The target is a nucleic acid-binding protein from Halobacteria.

Target sequence: MSDAHREFLDAVEFSDPRYLCCPAGHGSLPPRSVCPVCGATDLTERPLSREGEIVTYTRTNVSMPAFAEDTPYVTAIADFGPVQLTGQIGGDDEGVTIGTTVTPDVARTETDGERVLVFRPV

Starting minibinder sequence: SMLARMRRSLAKAETLEELERARNFIERAIRGADMSDEDRQATLRILEHMFEFWRGVIEEREAN

This is the structural model for those sequences.
Amino acid sequence: MSDAHREFLDAVEFSDPRYLCCPAGHGSLPPRSVCPVCGATDLTERPLSREGEIVTYTRTNVSMPAFAEDTPYVTAIADFGPVQLTGQIGGDDEGVTIGTTVTPDVARTETDGERVLVFRPV
Amino acid sequence: SMLARMRRSLAKAETLEELERARNFIERAIRGADMSDEDRQATLRILEHMFEFWRGVIEEREAN
């Protein structure tokens, strides 16, 4: 796990996740020293919004042999404004759709105990 | 979970070439899976988003 990824998950667990933002409003995660969209270098740290919105999701099932598991998951991209994040839905995922409001959290996988970013429906 | 497995595969890459190889392997698995076209496209979007994260990690490391 890279230092940037580990540090972001630590920040989520500490309830203080952040990202870097350029003057034009482009956010970056992982933190970048130069805005990858416009090249600006005068970047500022901003708090991640407390809530995000699901913009893409898929249900993982056993039909993918390389990733076969006993338990299906919903994996999603959530929009937090200047940045979008990838995570899996934590808790009740039955009603998840595009537009579902979520909060970020960290959970550990059942198989390996690794930390993953999760999105909890509000 | 699929997310953790994809992340582990992408996170192992130390170079952009290795990252692209990992992405291509996962992409082939997604294309071969028994899933709807809608789920396949969503899964590919998620893969691309994760790939860009790890590309950023590698590029920032190389710049410093």

All structures and binding outcomes described here come from computational prediction, and none has been measured in an experiment.

The first candidate carries E60Q, in the binder's third helix, and is predicted to impair binding. Glu60 forms a salt bridge with target Arg32 and hydrogen bonds to the side chain and backbone of target Ser33. Gln60 keeps none of this and only grazes target Ala4 and Pro31. Since the two side chains are similar in size, the missing negative charge is the likely cause. The starting design remains the parent.

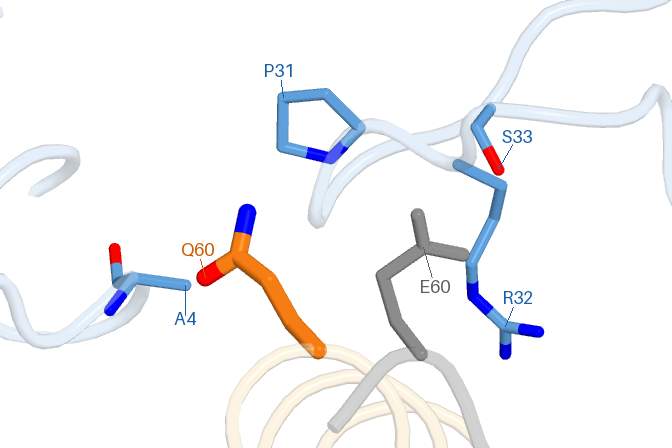
E60Q beside target Arg32 and Ser33, with the old side chain in gray, the new one in orange and target residues in blue. Here and below, any dashes link polar atoms that lie close in one sampled model; the discussion ignores those that don't recur across predictions.

With G56W, one turn earlier on that helix, the modelled interface deteriorates. Gly56 makes only faint contact with target Pro30 and Arg32, whereas Trp56 lies against target Ala4, Phe8, Pro30 and Pro31. The binder shifts, however, and its Ser1 loses a hydrogen bond to target Gln88. Making room for the large ring may cost more than its new contacts return.

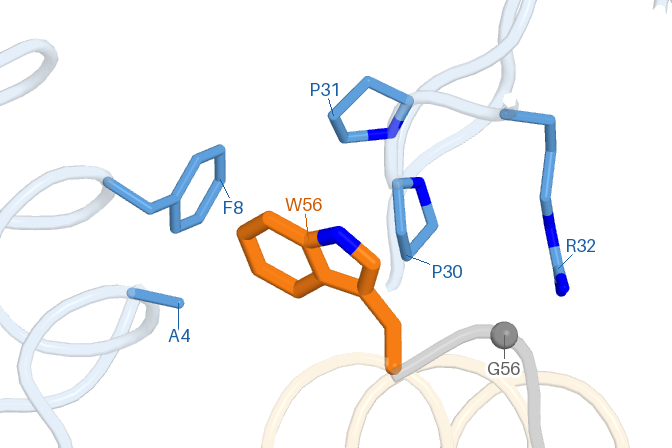
G56W with target Ala4, Phe8, Pro30, Pro31 and Arg32.

The next candidate pairs M35L, in the loop before helix 3, with E59S in that helix, and predicted affinity falls. Met35 rests on target Met64, while Leu35 only brushes target Val62, and neighbouring binder Asp34 loses its backbone hydrogen bond to target Ser63. Ser59 gives up the salt bridge from Glu59 to target Arg32. Either mutation could account for the decline.

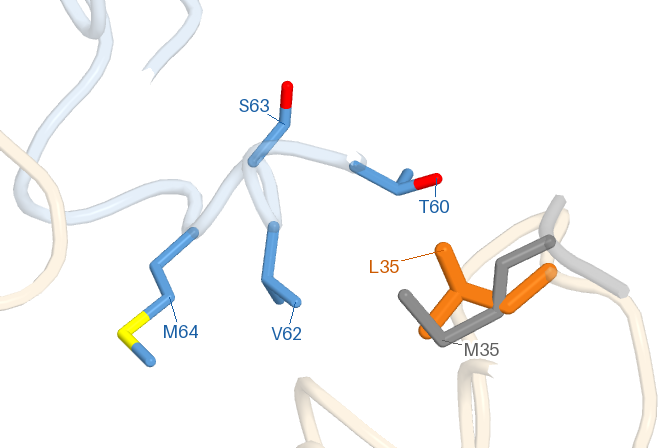
M35L near target Val62, Ser63 and Met64.

Combining I30H in helix 2 with E60S is predicted to be strongly deleterious. Ile30 contacts target Met64, but the more polar His30 finds no stable partner. Ser60 loses the glutamate's salt bridge to target Arg32 and its hydrogen bonds to Ser33. The binder moves, and a new salt bridge from its Arg61 to target Asp3 apparently cannot make up for losses at two separate sites.

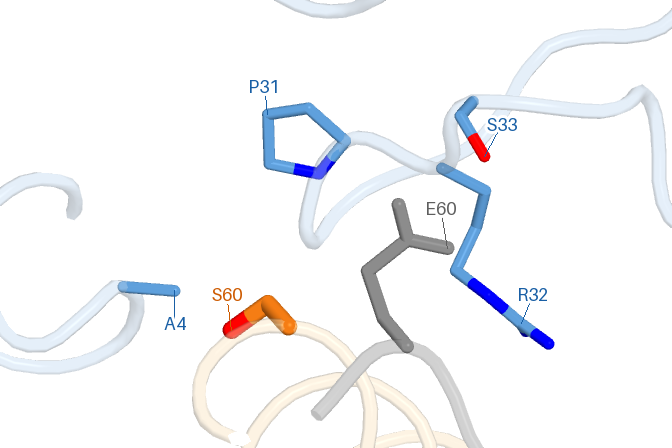
E60S with target Ala4, Pro31, Arg32 and Ser33.

In helix 1, L3N and R5W together are predicted to be neutral. Leu3 sits against target Thr75, Gly87 and Gln88, whereas Asn3 hydrogen bonds to target Tyr73 and Thr75. Trp5 keeps the arginine's contact with target Phe67 and trades its salt bridge to Glu69 for contact with Met64. The binder settles into a different position where gains and losses seem to cancel, and the parent is kept.

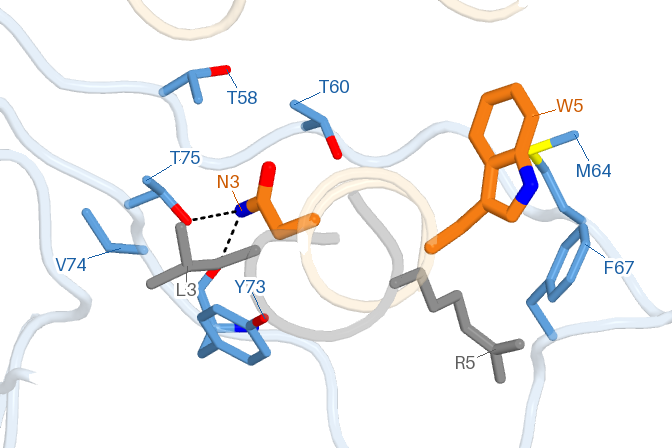
L3N and R5W near target Met64, Phe67, Tyr73 and Thr75, with the old binder overlaid on the new pose.

A33L, in the loop after helix 2, and R45I, in helix 3, leave predicted affinity about where it was. Binder position 33 switches its contact from target Met64 to Val62, and binder Asp34 and Met35 let go of target Ser63 and Met64. Ile45 only skims target Thr56 and Ile77, where Arg45 leaned on Thr56. These contacts appear to be fairly dispensable, and neither mutation is carried forward.

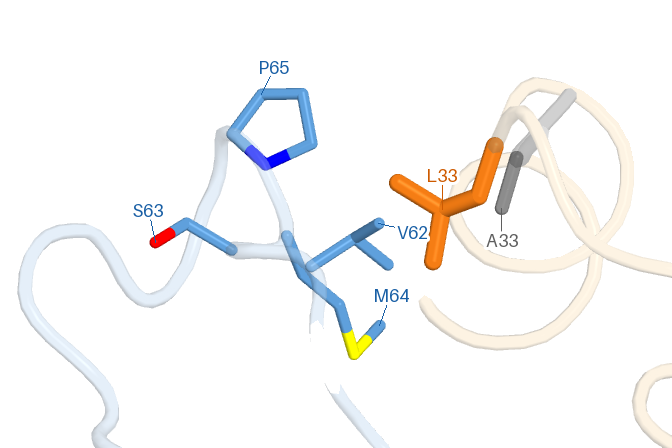
A33L alongside target Val62, Ser63, Met64 and Pro65.

H49N, in the middle of helix 3, is predicted to improve binding. His49 touches target Ile77, Gln84 and Leu85, with hydrogen bonds to the Gln84 backbone and the Thr86 side chain. Asn49 retains those bonds and the Ile77 contact, and adds a hydrogen bond to the backbone of target Thr86. A short amide that both donates and accepts hydrogen bonds probably suits this exposed stretch of strand. Nearby, binder Phe53 gains contact with target Phe8. This candidate becomes the parent.

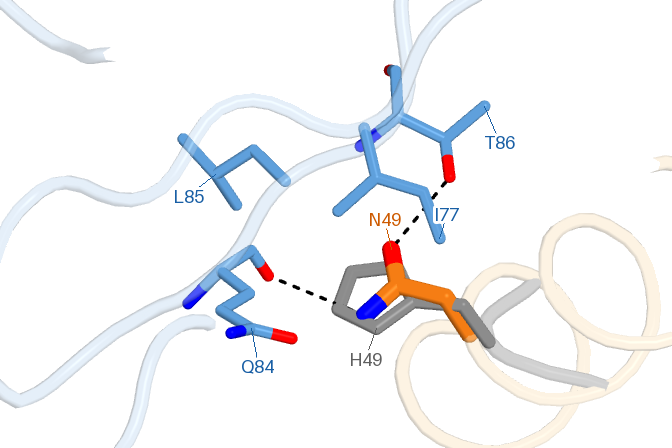
H49N against target Ile77, Gln84, Leu85 and Thr86.

When G56A and E59A are made together in helix 3, predicted affinity falls. Ala56 presses on target Pro30 and Arg32, which glycine hardly reached, and Ala59 still touches Arg32 but cannot pair with its charge. Binder Glu60 loses its own salt bridge to that arginine as well. Leaving target Arg32 without these acidic partners is a plausible cause, though crowding at binder position 56 may contribute.

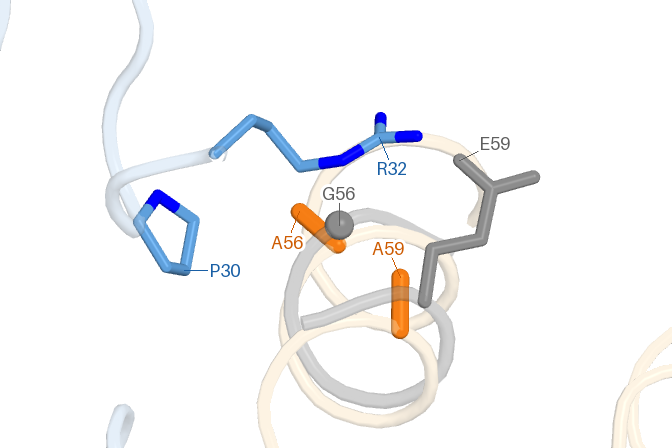
G56A and E59A next to target Pro30 and Arg32.

The following candidate carries N49H and M50F, and the modelled interface deteriorates sharply. His49 resumes its earlier contacts, without the asparagine's hydrogen bond to the backbone of target Thr86. Phe50 lies on Thr86 as Met50 did, while binder Phe53 loses target Phe8. The drop exceeds the earlier difference between histidine and asparagine, which suggests that a bulky ring at position 50 adds a penalty, although M50F is not tested alone.

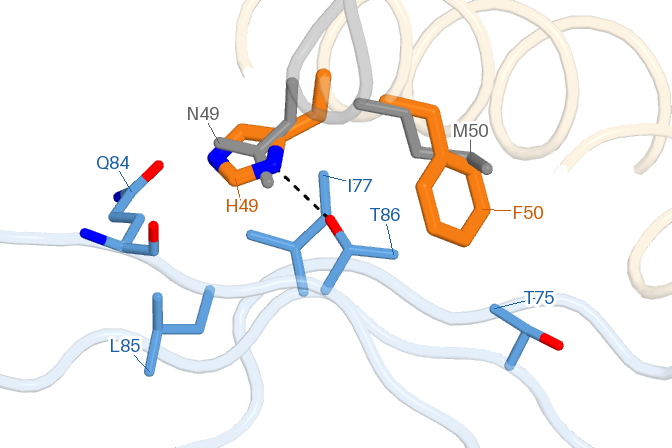
N49H and M50F with target Thr75, Ile77, Gln84, Leu85 and Thr86.

S1V, at the binder's N terminus, together with N49T is predicted to impair binding severely. Val1 contacts target Tyr73 just as Ser1 did. Thr49 touches target Ile77 and Thr86 but makes none of the asparagine's hydrogen bonds to Gln84 and Thr86. That loss is the likelier explanation, as threonine's short, branched side chain may be unable to bring its hydroxyl to the strand.

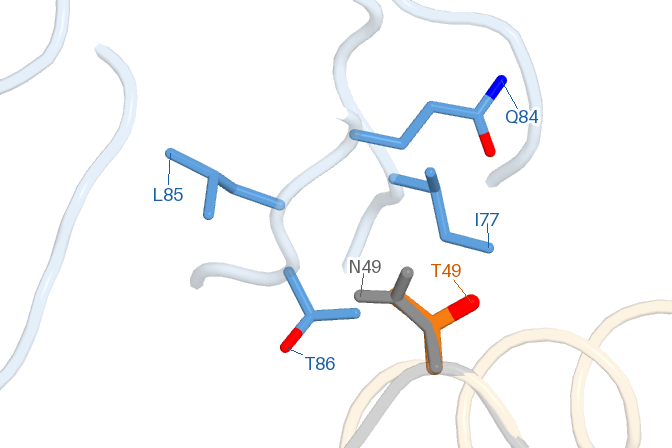
N49T beside target Ile77, Gln84, Leu85 and Thr86.

With A4R in helix 1 and F53W in helix 3, predicted affinity rises. Binder Ala4 lay just within reach of target Tyr73, and Arg4 has no consistent partner in this model. Trp53 keeps the phenylalanine's contacts with target Phe8, Leu29 and Pro30, extends to Leu85, and now hydrogen bonds to target His5. The larger indole, with its NH donor, seems to fit this mostly hydrophobic pocket better, though the two mutations are not separated. Both pass into the new parent.

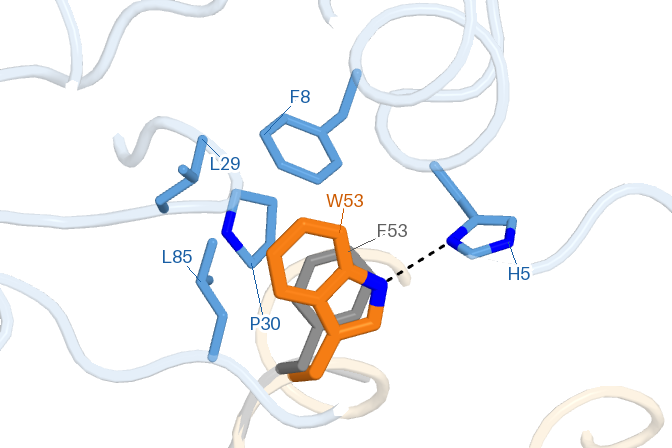
F53W among target His5, Phe8, Leu29, Pro30 and Leu85.

Near the end of helix 3, V57L with E60S is predicted to be deleterious. Leu57 adds target Ala4 and His5 to the valine's contact with Pro30. Ser60 finds a hydrogen bond to the backbone of target Pro31 but gives up the glutamate's interactions with Arg32 and Ser33. The extra nonpolar contact appears to be a poor exchange for that charged anchor.

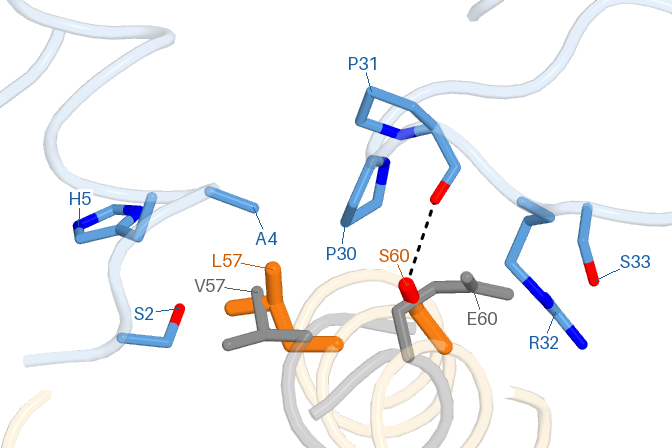
V57L and E60S with target Ala4, His5, Pro30, Pro31, Arg32 and Ser33.

The single mutation N49E lowers predicted affinity. Glu49 rests against target Ile77 and Gln84, without the hydrogen bonds that Asn49 made to Gln84 and Thr86. A carboxylate cannot donate to a backbone carbonyl, and the longer side chain may also be out of register. New salt bridges from binder Arg5 to target Asp70 and from binder Arg8 to target Glu114 do not rescue the candidate.

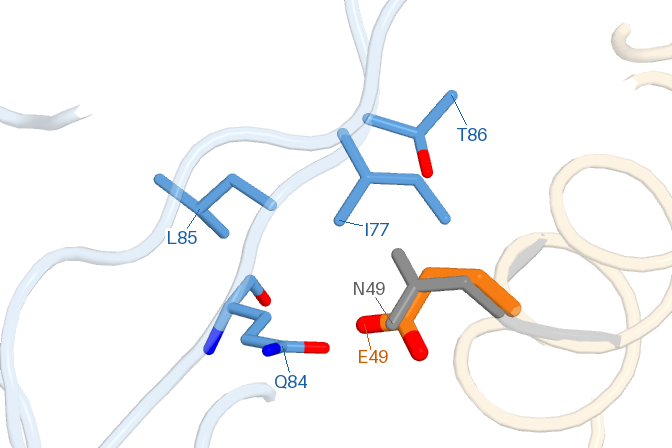
N49E near target Ile77, Gln84, Leu85 and Thr86.

Next come M50V and W54Y, both in helix 3, and the modelled interface improves. Val50 keeps the methionine's contact with target Thr86, while Tyr54 only grazes target His5, on which Trp54 rested. These local contacts do not explain the gain. The binder shifts, however, so that its Ser1 hydrogen bonds to target Gln88, its Met2 meets target Thr75 and its Leu3 meets target Thr86. Smaller side chains may allow helix 1 to seat better. The pair is carried forward in the new parent.

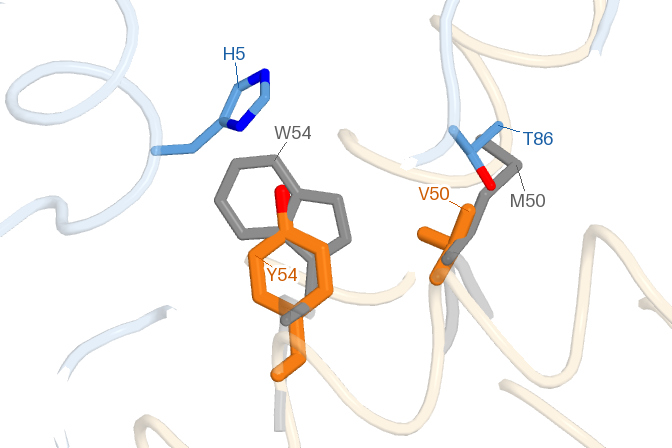
M50V and W54Y with target His5 and Thr86.

W53M is predicted to be strongly deleterious. In the parent, Trp53 is surrounded by target Ala4, His5, Phe8, Leu29, Pro30 and Leu85, of which Met53 reaches only Pro30. Binder Asn49 also loses its hydrogen bond to the backbone of target Gln84. Hydrophobicity alone seems insufficient here, since a thin, flexible chain cannot cover the surface that a broad ring does.

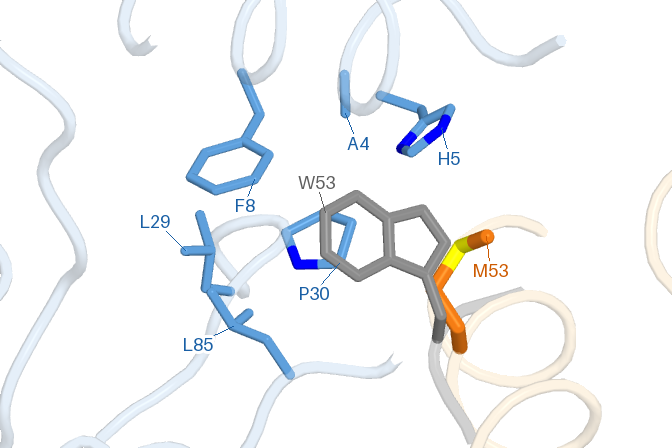
W53M among target Ala4, His5, Phe8, Leu29, Pro30 and Leu85.

Back in helix 1, R4L leaves predicted affinity essentially unchanged. In the current parent, Arg4 lies along target Thr109, Glu114 and Val116 and forms salt bridges with Asp112 and Glu114. Leu4 covers the same surface without the charge. Those salt bridges therefore seem to add little, perhaps because binder Arg8 pairs with the same acidic residues. The parent keeps Arg4.

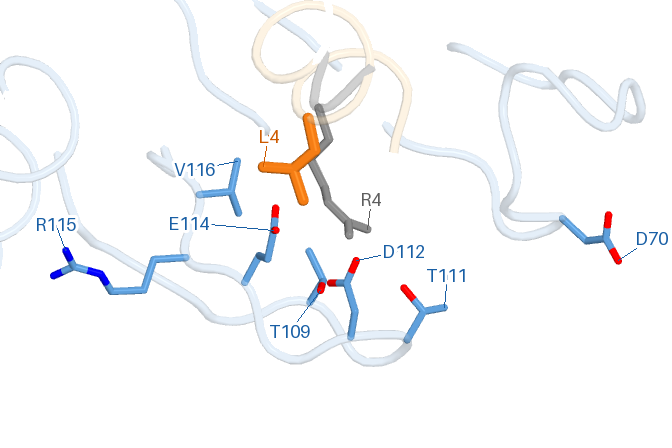
R4L beside target Thr109, Asp112, Glu114 and Val116.

R5T in helix 1, combined with the loop mutation D34Q, is predicted to be neutral. Thr5 stays in contact with target Phe67 but lacks the arginine's hydrogen bond to the backbone of target Ala66. Gln34 has no lasting contact, where the Asp34 backbone bonded to target Ser63. These bonds to a target loop appear to matter little, and the parent stands.

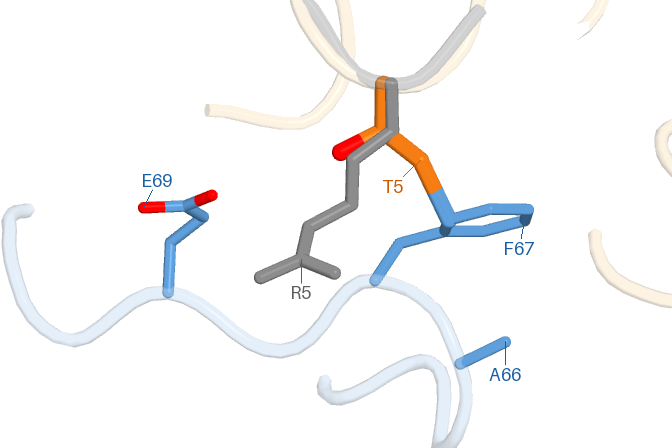
R5T near target Ala66, Phe67 and Glu69.

With R8A in helix 1 and E60G in helix 3, the modelled interface deteriorates. Arg8 formed salt bridges with target Asp112 and Glu114, and Glu60 held target Arg32 and Ser33, but neither replacement keeps a stable contact. The result agrees with the other candidates that remove Glu60, so the share due to Arg8 remains uncertain.

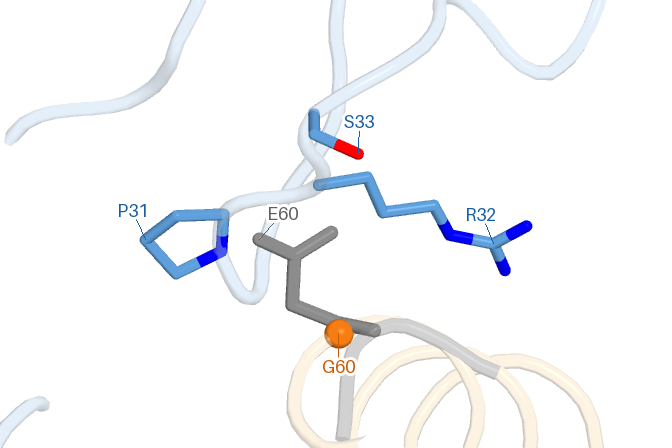
E60G with target Pro31, Arg32 and Ser33.

The best design is the parent formed at the M50V and W54Y step. It carries A4R, H49N, M50V, F53W and W54Y, and is predicted to bind far better than the starting design, with a confidently modelled interface.

Final sequence: SMLRRMRRSLAKAETLEELERARNFIERAIRGADMSDEDRQATLRILENVFEWYRGVIEEREAN

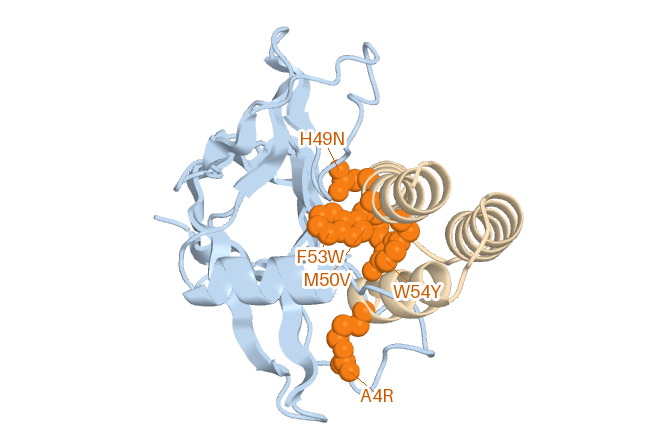
The whole final complex, with the target in pale blue, the binder in pale orange and side chains that differ from the start as orange spheres.

The predictions favor a binder anchored by positions 49, 53 and 60 of helix 3. At 49 they favor asparagine, whose amide hydrogen bonds to the target strand at Gln84 and Thr86; candidates with histidine, threonine or glutamate there fare worse. At 53 they favor a large aromatic side chain, with tryptophan filling the pocket around target His5, Phe8, Leu29, Pro30 and Leu85. At 60 they favor glutamate facing target Arg32 and Ser33, probably supported by a second glutamate at 59.

Around these anchors, the models prefer modest bulk: valine at binder position 50 paired with tyrosine at 54, and glycine at 56. Helix 1 adds contacts with target Tyr73, Thr75 and Gln88 and with the acidic patch at Asp112 and Glu114, yet binder positions 3, 4 and 5 tolerate the replacements tried, as do 33, 34 and 45. The changes to avoid, by these predictions, are removing the negative charge opposite target Arg32, disrupting the hydrogen bonds of binder Asn49, replacing the ring at 53 with a flexible chain, and adding a large ring at 56 or, less certainly, at 50.